# Substitutions in a minibinder against a thioredoxin family protein

The target was a thioredoxin family protein from Neorhodopirellula lusitana, possibly a single domain of it: MKSSTTIRFTTALLFAITIATSTVQAEIPWQRSPERTLQSARQSGKPIVVFVTTQWCHYCQKMKKQTWSDGQVQATISRDFEPLMLDGDKDQQIVKQLGIRGYPATLVYDSHGSFLAMKSGFMTPEVATNWLSATRRR

The starting design was a minibinder of 70 residues: QYEYYDAYSPKRQAFRRLFYATKDALKNGELRNNPELLKAAKEAMREYADDESPEEFDEFFEDMVEDALA

Here is the predicted structure of the unmutated complex.
């Protein structure tokens, strides 16, 4: 009786600790509102990473499947950035204001909304990780 | 004055229009039980596809179909 109860508590604790320490990379929580994202960035002090895409852009979908789904890229963005996604057809006004000339495009703004960097075109996970890390030093 | 997306070349504009027309037709059921019309739409879109390999275009097209029918 007491031995069975002690085993249950010990097993549950070890199982809970194991689950809590298991790191599964979470999908990037892309925001859709520029205003909310800037508000979050001002509060957190993190720069904003903006991914500009369209549904008909083949390389944009490839980047979603390969780059933004990569565990190291996901960890980098979750740790260091506020993530915003814009669609060039749905968000035409702001995408024009950003000066986007083609898709995909990735931009970084500081926590106050000042432009830091832009990368045009597809990035592999390794290129994206390195590029994002370099923009943090600005 | 510079106010346009350079990515909207005539070929890419045609592809964009075909993409949304096909996707909308799938959502509305207009291509339902019409595999020959869906094949014709795919072939039309392939003609305006830019630099995709045949395999990459096929995967992209199937992803569009799955998304439209979800």
């Amino acid at each position: 009786m007491k031995s069975s109860t002690t085993i249950r508590f010990t097993t549950a604790l070890l199982f809970a600790i194991t689950i809590a320490t298991s790191t599964v990379q979470a999908e990037i929580p892309w925001q859709r509102s520029p205003e909310r994202t800037l508000q979050s960035a001002r509060q957190s002090g993190k720069p904003i990473v903006v991914f500009v895409t369209t549904q008909w852009c083949h390389y944009c979908q490839k980047m979603k499947k390969q780059t933004w789904s990569d565990g190291q890229v996901q960890a980098t963005i979750s740790r260091d950035f506020e993530p915003l996604m814009l669609d060039g057809d749905k968000d035409q006004q702001i995408v024009k204001q950003l000066g986007i000339r083609g898709y995909p495009a990735t931009l970084v703004y500081d926590s106050h909304g000042s432009f830091l960097a832009m990368k045009s075109g597809f990035m592999t996970p390794e290129v994206a990780t390195n590029w994002l890390s370099a923009t943090r030093r600005r | 004055q510079y106010e346009y997306y350079d990515a909207y070349s005539p070929k890419r504009q045609a592809f964009r229009r075909l993409f949304y027309a096909t996707k909308d037709a799938l959502k509305n059921g207009e291509l339902r039980n019409n595999p020959e019309l869906l094949k014709a739409a795919k072939e039309a879109m392939r003609e305006y596809a830019d630099d995709e390999s045949p395999e990459e275009f096929d995967e992209f097209f199937e992803d569009m179909v799955e998304d439209a029918l979800a």

The site centered on the target's loop residues Gln55, Trp56 and Cys57, with Asp89 nearby and a helix presenting His58, Tyr59, Gln61, Lys62 and Lys65. It also took in the stretches from Ile100 to Pro104 and from Ser120 to Phe122. The binder approached with its N-terminal loop and its first and third helices.

All structures and binding effects described here were predicted by computation, and none was measured. Each mutant was made from the best design so far, the incumbent, and compared with it.

## 1. Leucine in place of Phe19, threonine in place of Glu56

Putting leucine in place of the binder's Phe19 and threonine in place of its Glu56 was predicted to impair binding severely. Leucine still lay against the target's Gln55 and Trp56, but without a flat aromatic face. The shorter threonine only grazed the target's His58, where glutamate had rested, and the binder's Glu52 lost its contact with that histidine too. Either substitution could have been responsible, and the starting design remained the incumbent.

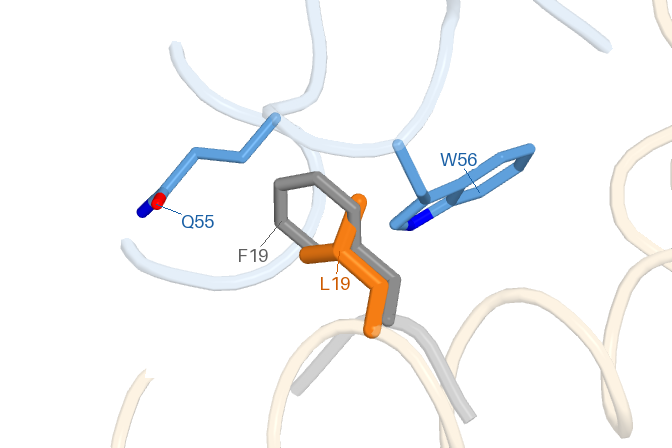
Leucine in place of Phe19 beside the target's Gln55 and Trp56, with the old side chain gray, the new one orange and target residues blue. These views use one predicted model apiece and draw its polar contacts as dashes; the text counts only contacts that most of the models share.

## 2. Tyrosine in place of Phe19

Tyrosine in place of the binder's Phe19 was predicted to leave binding essentially unchanged. It met the target's Gln55 and Trp56 as phenylalanine had, suggesting that the shared ring did the work and the hydroxyl was merely tolerated. The binder's Tyr4 gained a hydrogen bond to the backbone of the target's Gly102, with no evident benefit. The substitution was not kept.

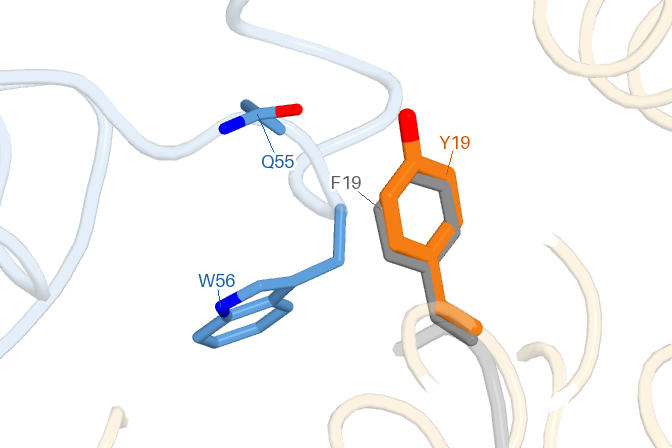
Tyrosine in place of Phe19, with the target's Gln55 and Trp56.

## 3. Lysine in place of Arg16, aspartate in place of Phe19

With lysine in place of Arg16 and aspartate in place of Phe19, the binder was computed to bind far less well. No reliable arrangement of the complex emerged, so only the old contacts offered clues. Arg16 had lain against the target's Trp56 and formed a salt bridge with its Asp89. Lysine retained the charge but lacked arginine's flat guanidinium group, while aspartate put a charge where a nonpolar ring had met Trp56. Both were plausible liabilities, and the pair was discarded.

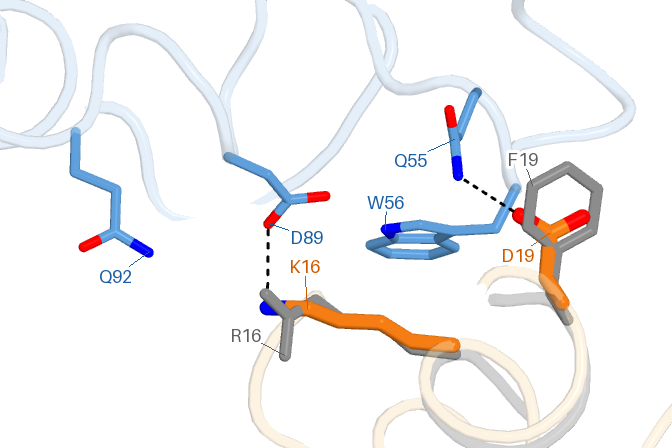
Lysine in place of Arg16 and aspartate in place of Phe19, with the target's Gln55, Trp56, Asp89 and Gln92.

## 4. Leucine in place of Phe15, threonine in place of Phe19

Leucine in place of the binder's Phe15, together with threonine in place of its Phe19, was predicted to diminish binding sharply. Both phenylalanines had pressed against the target's Trp56. Leucine hardly reached it, and threonine kept that contact but lost the target's Gln55. Thinner coverage of the tryptophan was a likely cause, although the blame could not be divided. The Tyr4 hydrogen bond appeared again, and the incumbent stood.

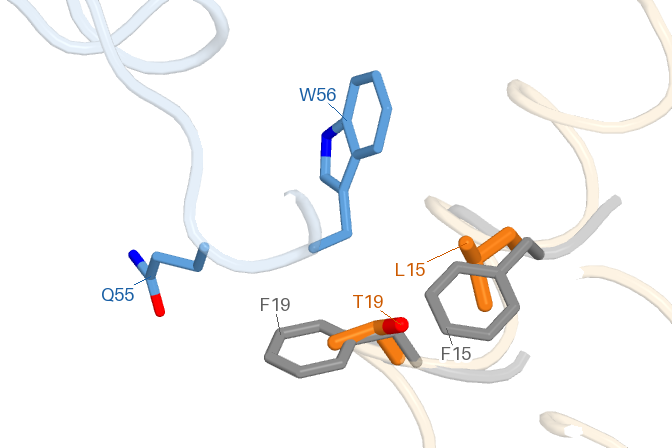
Threonine in place of Phe19 and leucine in place of Phe15, near the target's Gln55 and Trp56.

## 5. Phenylalanine in place of Tyr5, methionine in place of Arg16

The combination of phenylalanine in place of the binder's Tyr5 and methionine in place of its Arg16 was computed to be unfavorable. Tyr5 had only brushed the target's Arg101 and Tyr103, whereas phenylalanine settled against its Cys57. Methionine preserved contact with the target's Trp56 but, being uncharged, could not sustain the salt bridge to Asp89. The binder's Ala7 also lost its backbone hydrogen bond with Arg101. These polar losses may have outweighed the new packing, and neither substitution was retained.

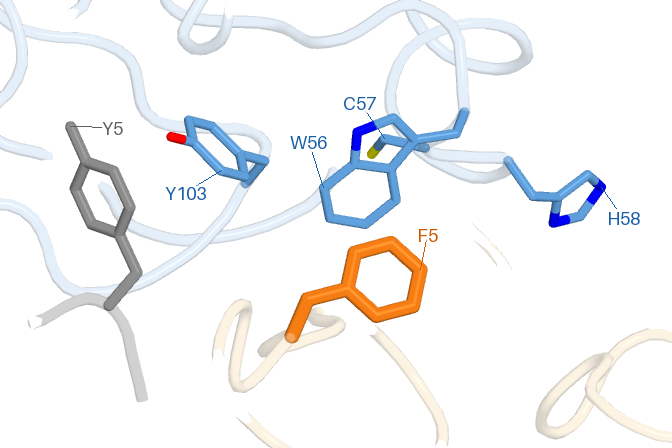
Phenylalanine in place of Tyr5, with the old binder laid onto the new pose and the target's Trp56, Cys57, His58 and Tyr103 drawn.

## 6. Asparagine in place of Tyr20

Asparagine in place of the binder's Tyr20 was predicted to impair binding greatly. Tyrosine had nestled against the target's Gln55, Trp56 and Asp89 and had hydrogen-bonded to the aspartate. Asparagine made no lasting contact with the target. Although capable of hydrogen bonding, it was probably too short to replace either the ring or its hydroxyl. This lone substitution marked Tyr20 as important, and the tyrosine stayed.

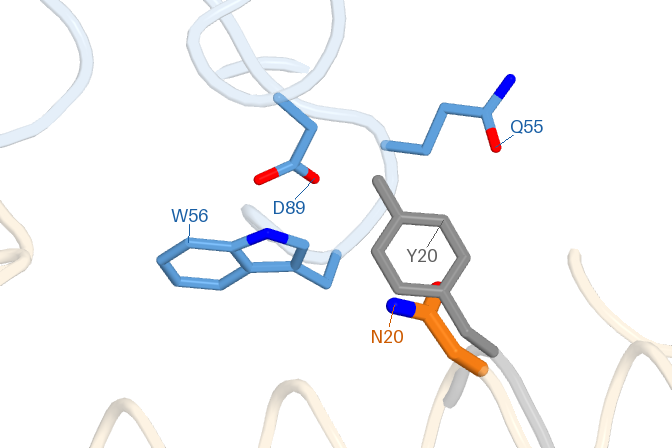
Asparagine in place of Tyr20, with the target's Gln55, Trp56 and Asp89.

## 7. Histidine in place of Phe19

Binding was predicted to diminish with histidine in place of the binder's Phe19. Histidine touched the same target residues, Gln55 and Trp56, so the contacts alone did not explain the decline. Since tyrosine had been tolerated, the position seemed to prefer a six-membered carbon ring to the smaller, more polar imidazole. The incumbent kept its phenylalanine.

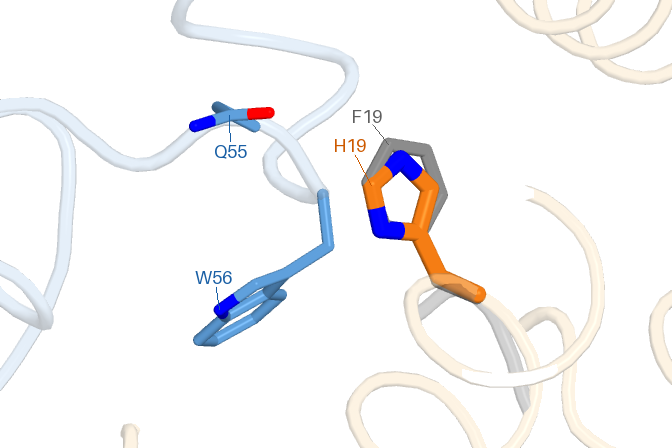
Histidine in place of Phe19, beside the target's Gln55 and Trp56.

## 8. Histidine in place of Tyr2

Histidine in place of the binder's Tyr2 was computed to be about neutral. The tyrosine had held no steady contact, and histidine only skimmed the target's Gly121 and Phe122, so little was apparently at stake. The binder's Tyr4 again bonded to the backbone of the target's Gly102. The starting design continued as the incumbent.

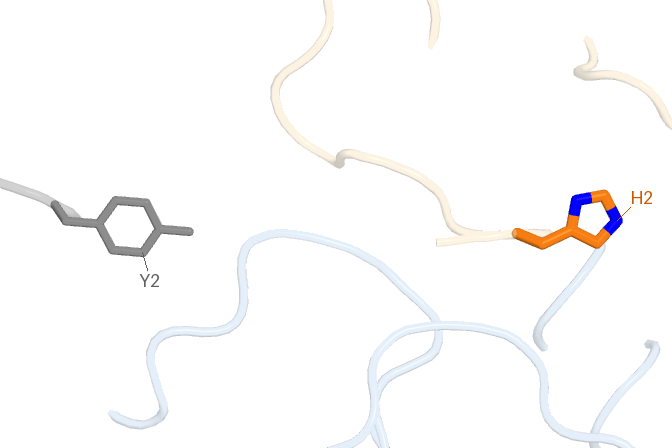
Histidine in place of Tyr2, with the old binder laid onto the new pose and no target residue near enough to draw.

## 9. Phenylalanine in place of Tyr5

On its own, phenylalanine in place of the binder's Tyr5 made no appreciable difference to predicted binding and was not adopted. Where tyrosine had made only glancing contact, phenylalanine lay against the target's Trp56, Cys57, Tyr59 and Tyr103 and formed a backbone hydrogen bond with Tyr103. The Tyr4 bond also appeared. Why these additions brought no gain was unclear, but the result suggested that methionine at position 16 had driven the decline in mutant 5.

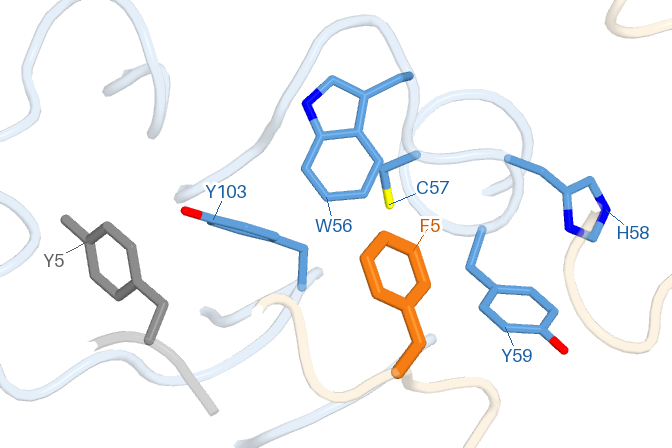
Phenylalanine in place of Tyr5, with the old binder laid onto the new pose and the target's Trp56, Cys57, His58, Tyr59 and Tyr103 drawn.

## 10. Methionine in place of Arg16, leucine in place of Phe19

Methionine in place of the binder's Arg16 and leucine in place of its Phe19 were together computed to be highly unfavorable. The complex could not be modelled with confidence, leaving the new contacts unknown. The pair removed both the charge that had engaged the target's Asp89 and a ring that had covered its Gln55 and Trp56. Generic hydrophobic side chains seemed poor replacements here, and both were dropped.

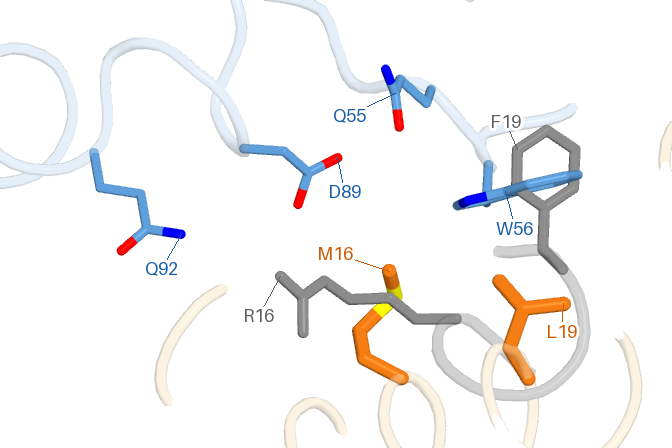
Methionine in place of Arg16 and leucine in place of Phe19, with the target's Gln55, Trp56, Asp89 and Gln92.

## 11. Phenylalanine in place of Tyr5, tyrosine in place of Phe60

A binder carrying phenylalanine in place of Tyr5 and tyrosine in place of Phe60 was predicted to bind less well. Phe5 contacted the target from Trp56 through Tyr59 and again bonded to the backbone of Tyr103. Phe60 had rested against the target's Trp56, His58 and Gln61; tyrosine gained a hydrogen bond to the Trp56 backbone but lost Gln61. Because Phe5 alone had been neutral, Tyr60 was the likelier cause, perhaps because accommodating its hydroxyl displaced the ring. The incumbent was unchanged.

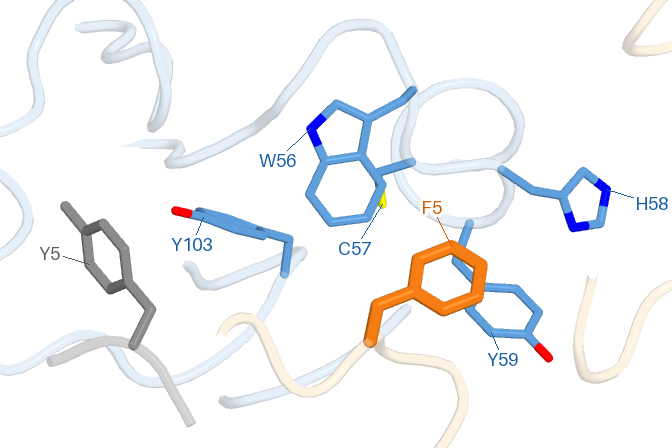
Phenylalanine in place of Tyr5, with the old binder laid onto the new pose, beside the target's Trp56, Cys57, His58, Tyr59 and Tyr103.

## 12. Glycine in place of Glu3

Glycine in place of the binder's Glu3 was predicted to improve binding, and this mutant became the incumbent. Glutamate had made no stable contact, whereas glycine formed a backbone-to-backbone hydrogen bond with the target's Phe122. The binder's Tyr2 now leaned on the target's Tyr59, and Tyr4 bonded to the Gly102 backbone. With no side chain and greater backbone freedom, glycine probably let the loop lie closer to the target. The Tyr4 bond was unlikely to explain the gain alone, having also appeared in neutral and unfavorable mutants.

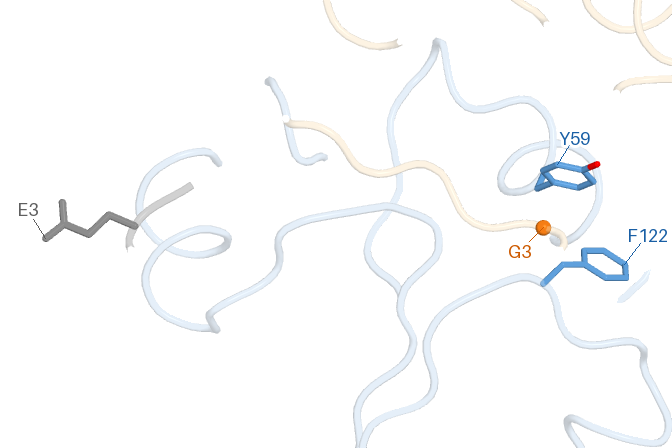
Glycine in place of Glu3, with the old binder laid onto the new pose and the target's Tyr59 and Phe122 drawn.

## 13. Valine in place of Tyr5

Valine in place of the binder's Tyr5 was predicted neither to boost nor to diminish binding noticeably. In the Gly3 incumbent, Tyr5 lay along the target from Trp56 through Tyr59 and formed a backbone hydrogen bond with Tyr103. Valine kept that bond and most of the packing, trading His58 for Tyr103. An aromatic ring thus seemed dispensable here, but the incumbent was not replaced.

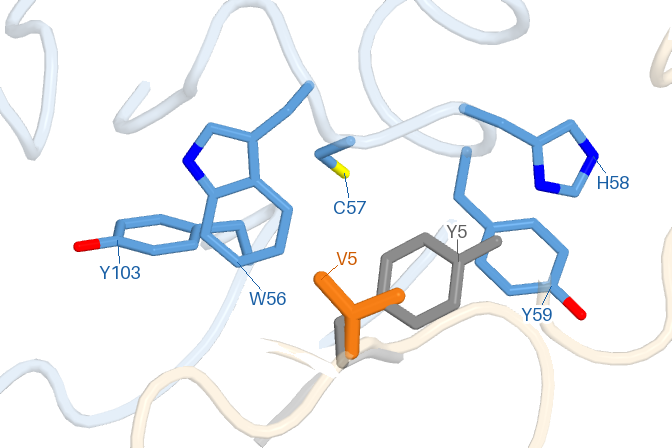
Valine in place of Tyr5, with the target's Trp56, Cys57, His58, Tyr59 and Tyr103.

## 14. Glutamate in place of Asp6, tryptophan in place of Arg16

Glutamate in place of the binder's Asp6, paired with tryptophan in place of its Arg16, was predicted to impair binding drastically. No dependable pose was found. Asp6, originally salt-bridged to the target's Arg101, only grazed Arg101 and Gly102 in this incumbent, while Arg16 still engaged Trp56 and Asp89. Suspicion therefore fell on the bulky, uncharged tryptophan, though it was not tested alone. Neither substitution was carried forward.

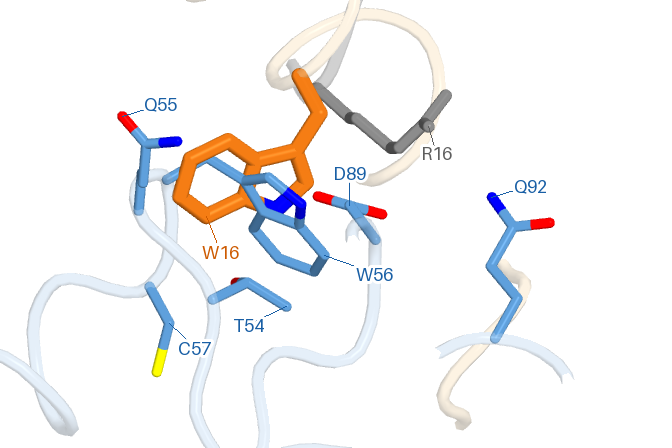
Tryptophan in place of Arg16, with the mutant laid onto the earlier design's pose, near the target's Gln55, Trp56, Asp89 and Gln92.

## 15. Valine in place of Tyr5, serine in place of Arg12

Valine in place of the binder's Tyr5 and serine in place of its Arg12 were together predicted to boost binding, and both joined Gly3 in the incumbent. Valine sat against the target's Trp56, Cys57 and Tyr103, preserving the backbone bond but giving up His58 and Tyr59. Serine touched Trp56, as arginine had, and the binder's Asp51 regained the hydrogen bond to the target's Tyr59 seen in the starting design. Since valine alone had been neutral, the gain pointed to serine or to the combination. Smaller side chains may have eased crowding around Trp56, though the contacts did not establish this.

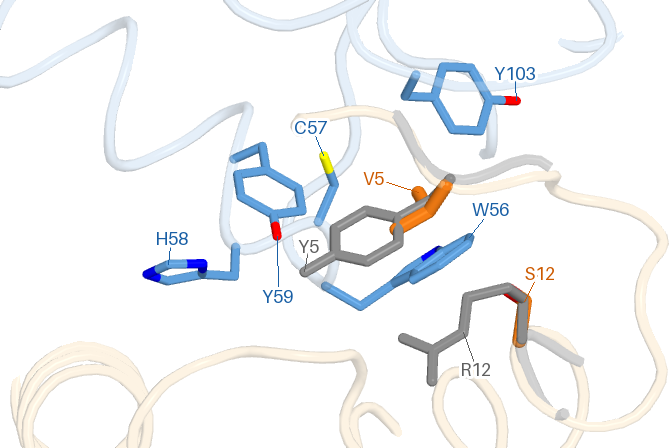
Valine in place of Tyr5 and serine in place of Arg12, with the target's Trp56, Cys57, His58, Tyr59 and Tyr103.

## 16. Glutamine in place of Asp6, tryptophan in place of Arg16

Introducing glutamine in place of the binder's Asp6 and tryptophan in place of its Arg16 was computed to be strongly unfavorable, with no trustworthy model of the complex. Asp6 had again been marginal, whereas Arg16 had held the target's Trp56 and Asp89. The tryptophan shared with mutant 14 was the simplest explanation, although a role for Asp6 could not be excluded. The incumbent stood.

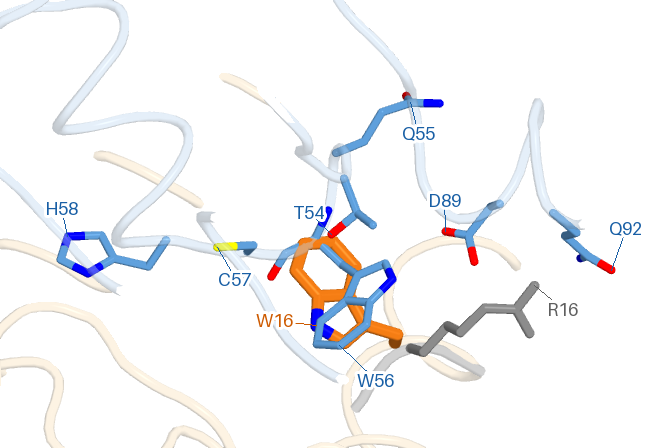
Tryptophan in place of Arg16, with the mutant laid onto the earlier design's pose, beside the target's Gln55, Trp56, His58, Asp89 and Gln92.

## The final design and what the target wanted

The best design overall was mutant 15, carrying Gly3, Val5 and Ser12: QYGYVDAYSPKSQAFRRLFYATKDALKNGELRNNPELLKAAKEAMREYADDESPEEFDEFFEDMVEDALA

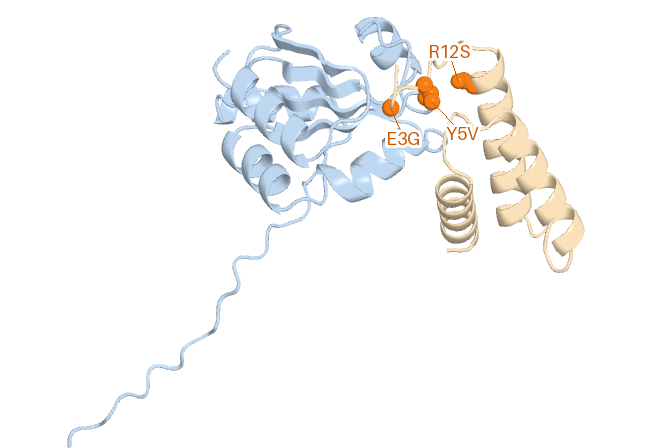
The whole final complex, with the target pale blue, the binder pale orange and the side chains that differ from the start as orange spheres.

This design was predicted to bind far better than the start, through a confidently modelled interface. Its hub was the target's Trp56, surrounded by the binder's Val5, Ser12, Phe15, Arg16, Phe19, Tyr20 and Phe60.

In the binder's first helix, the predictions favored arginine at 16 and tyrosine at 20, each combining packing on Trp56 with a polar bond to the target's Asp89. They favored phenylalanine or tyrosine at 19 and, on evidence from paired substitutions only, phenylalanine at 15 and 60. The binder's Glu56, Glu59 and Asp63 complemented the target's Lys62 and Lys65, although those salt bridges were never tested individually.

In the binder's N-terminal loop, the predictions favored glycine at 3 and backbone pairing with the target's Arg101, Tyr103 and Phe122. Position 5 accepted tyrosine, phenylalanine or valine, and valine did best with serine at 12. The changes to avoid were replacing Arg16, shortening Tyr20, trading the rings around Trp56 for smaller side chains and, probably, adding a hydroxyl to Phe60.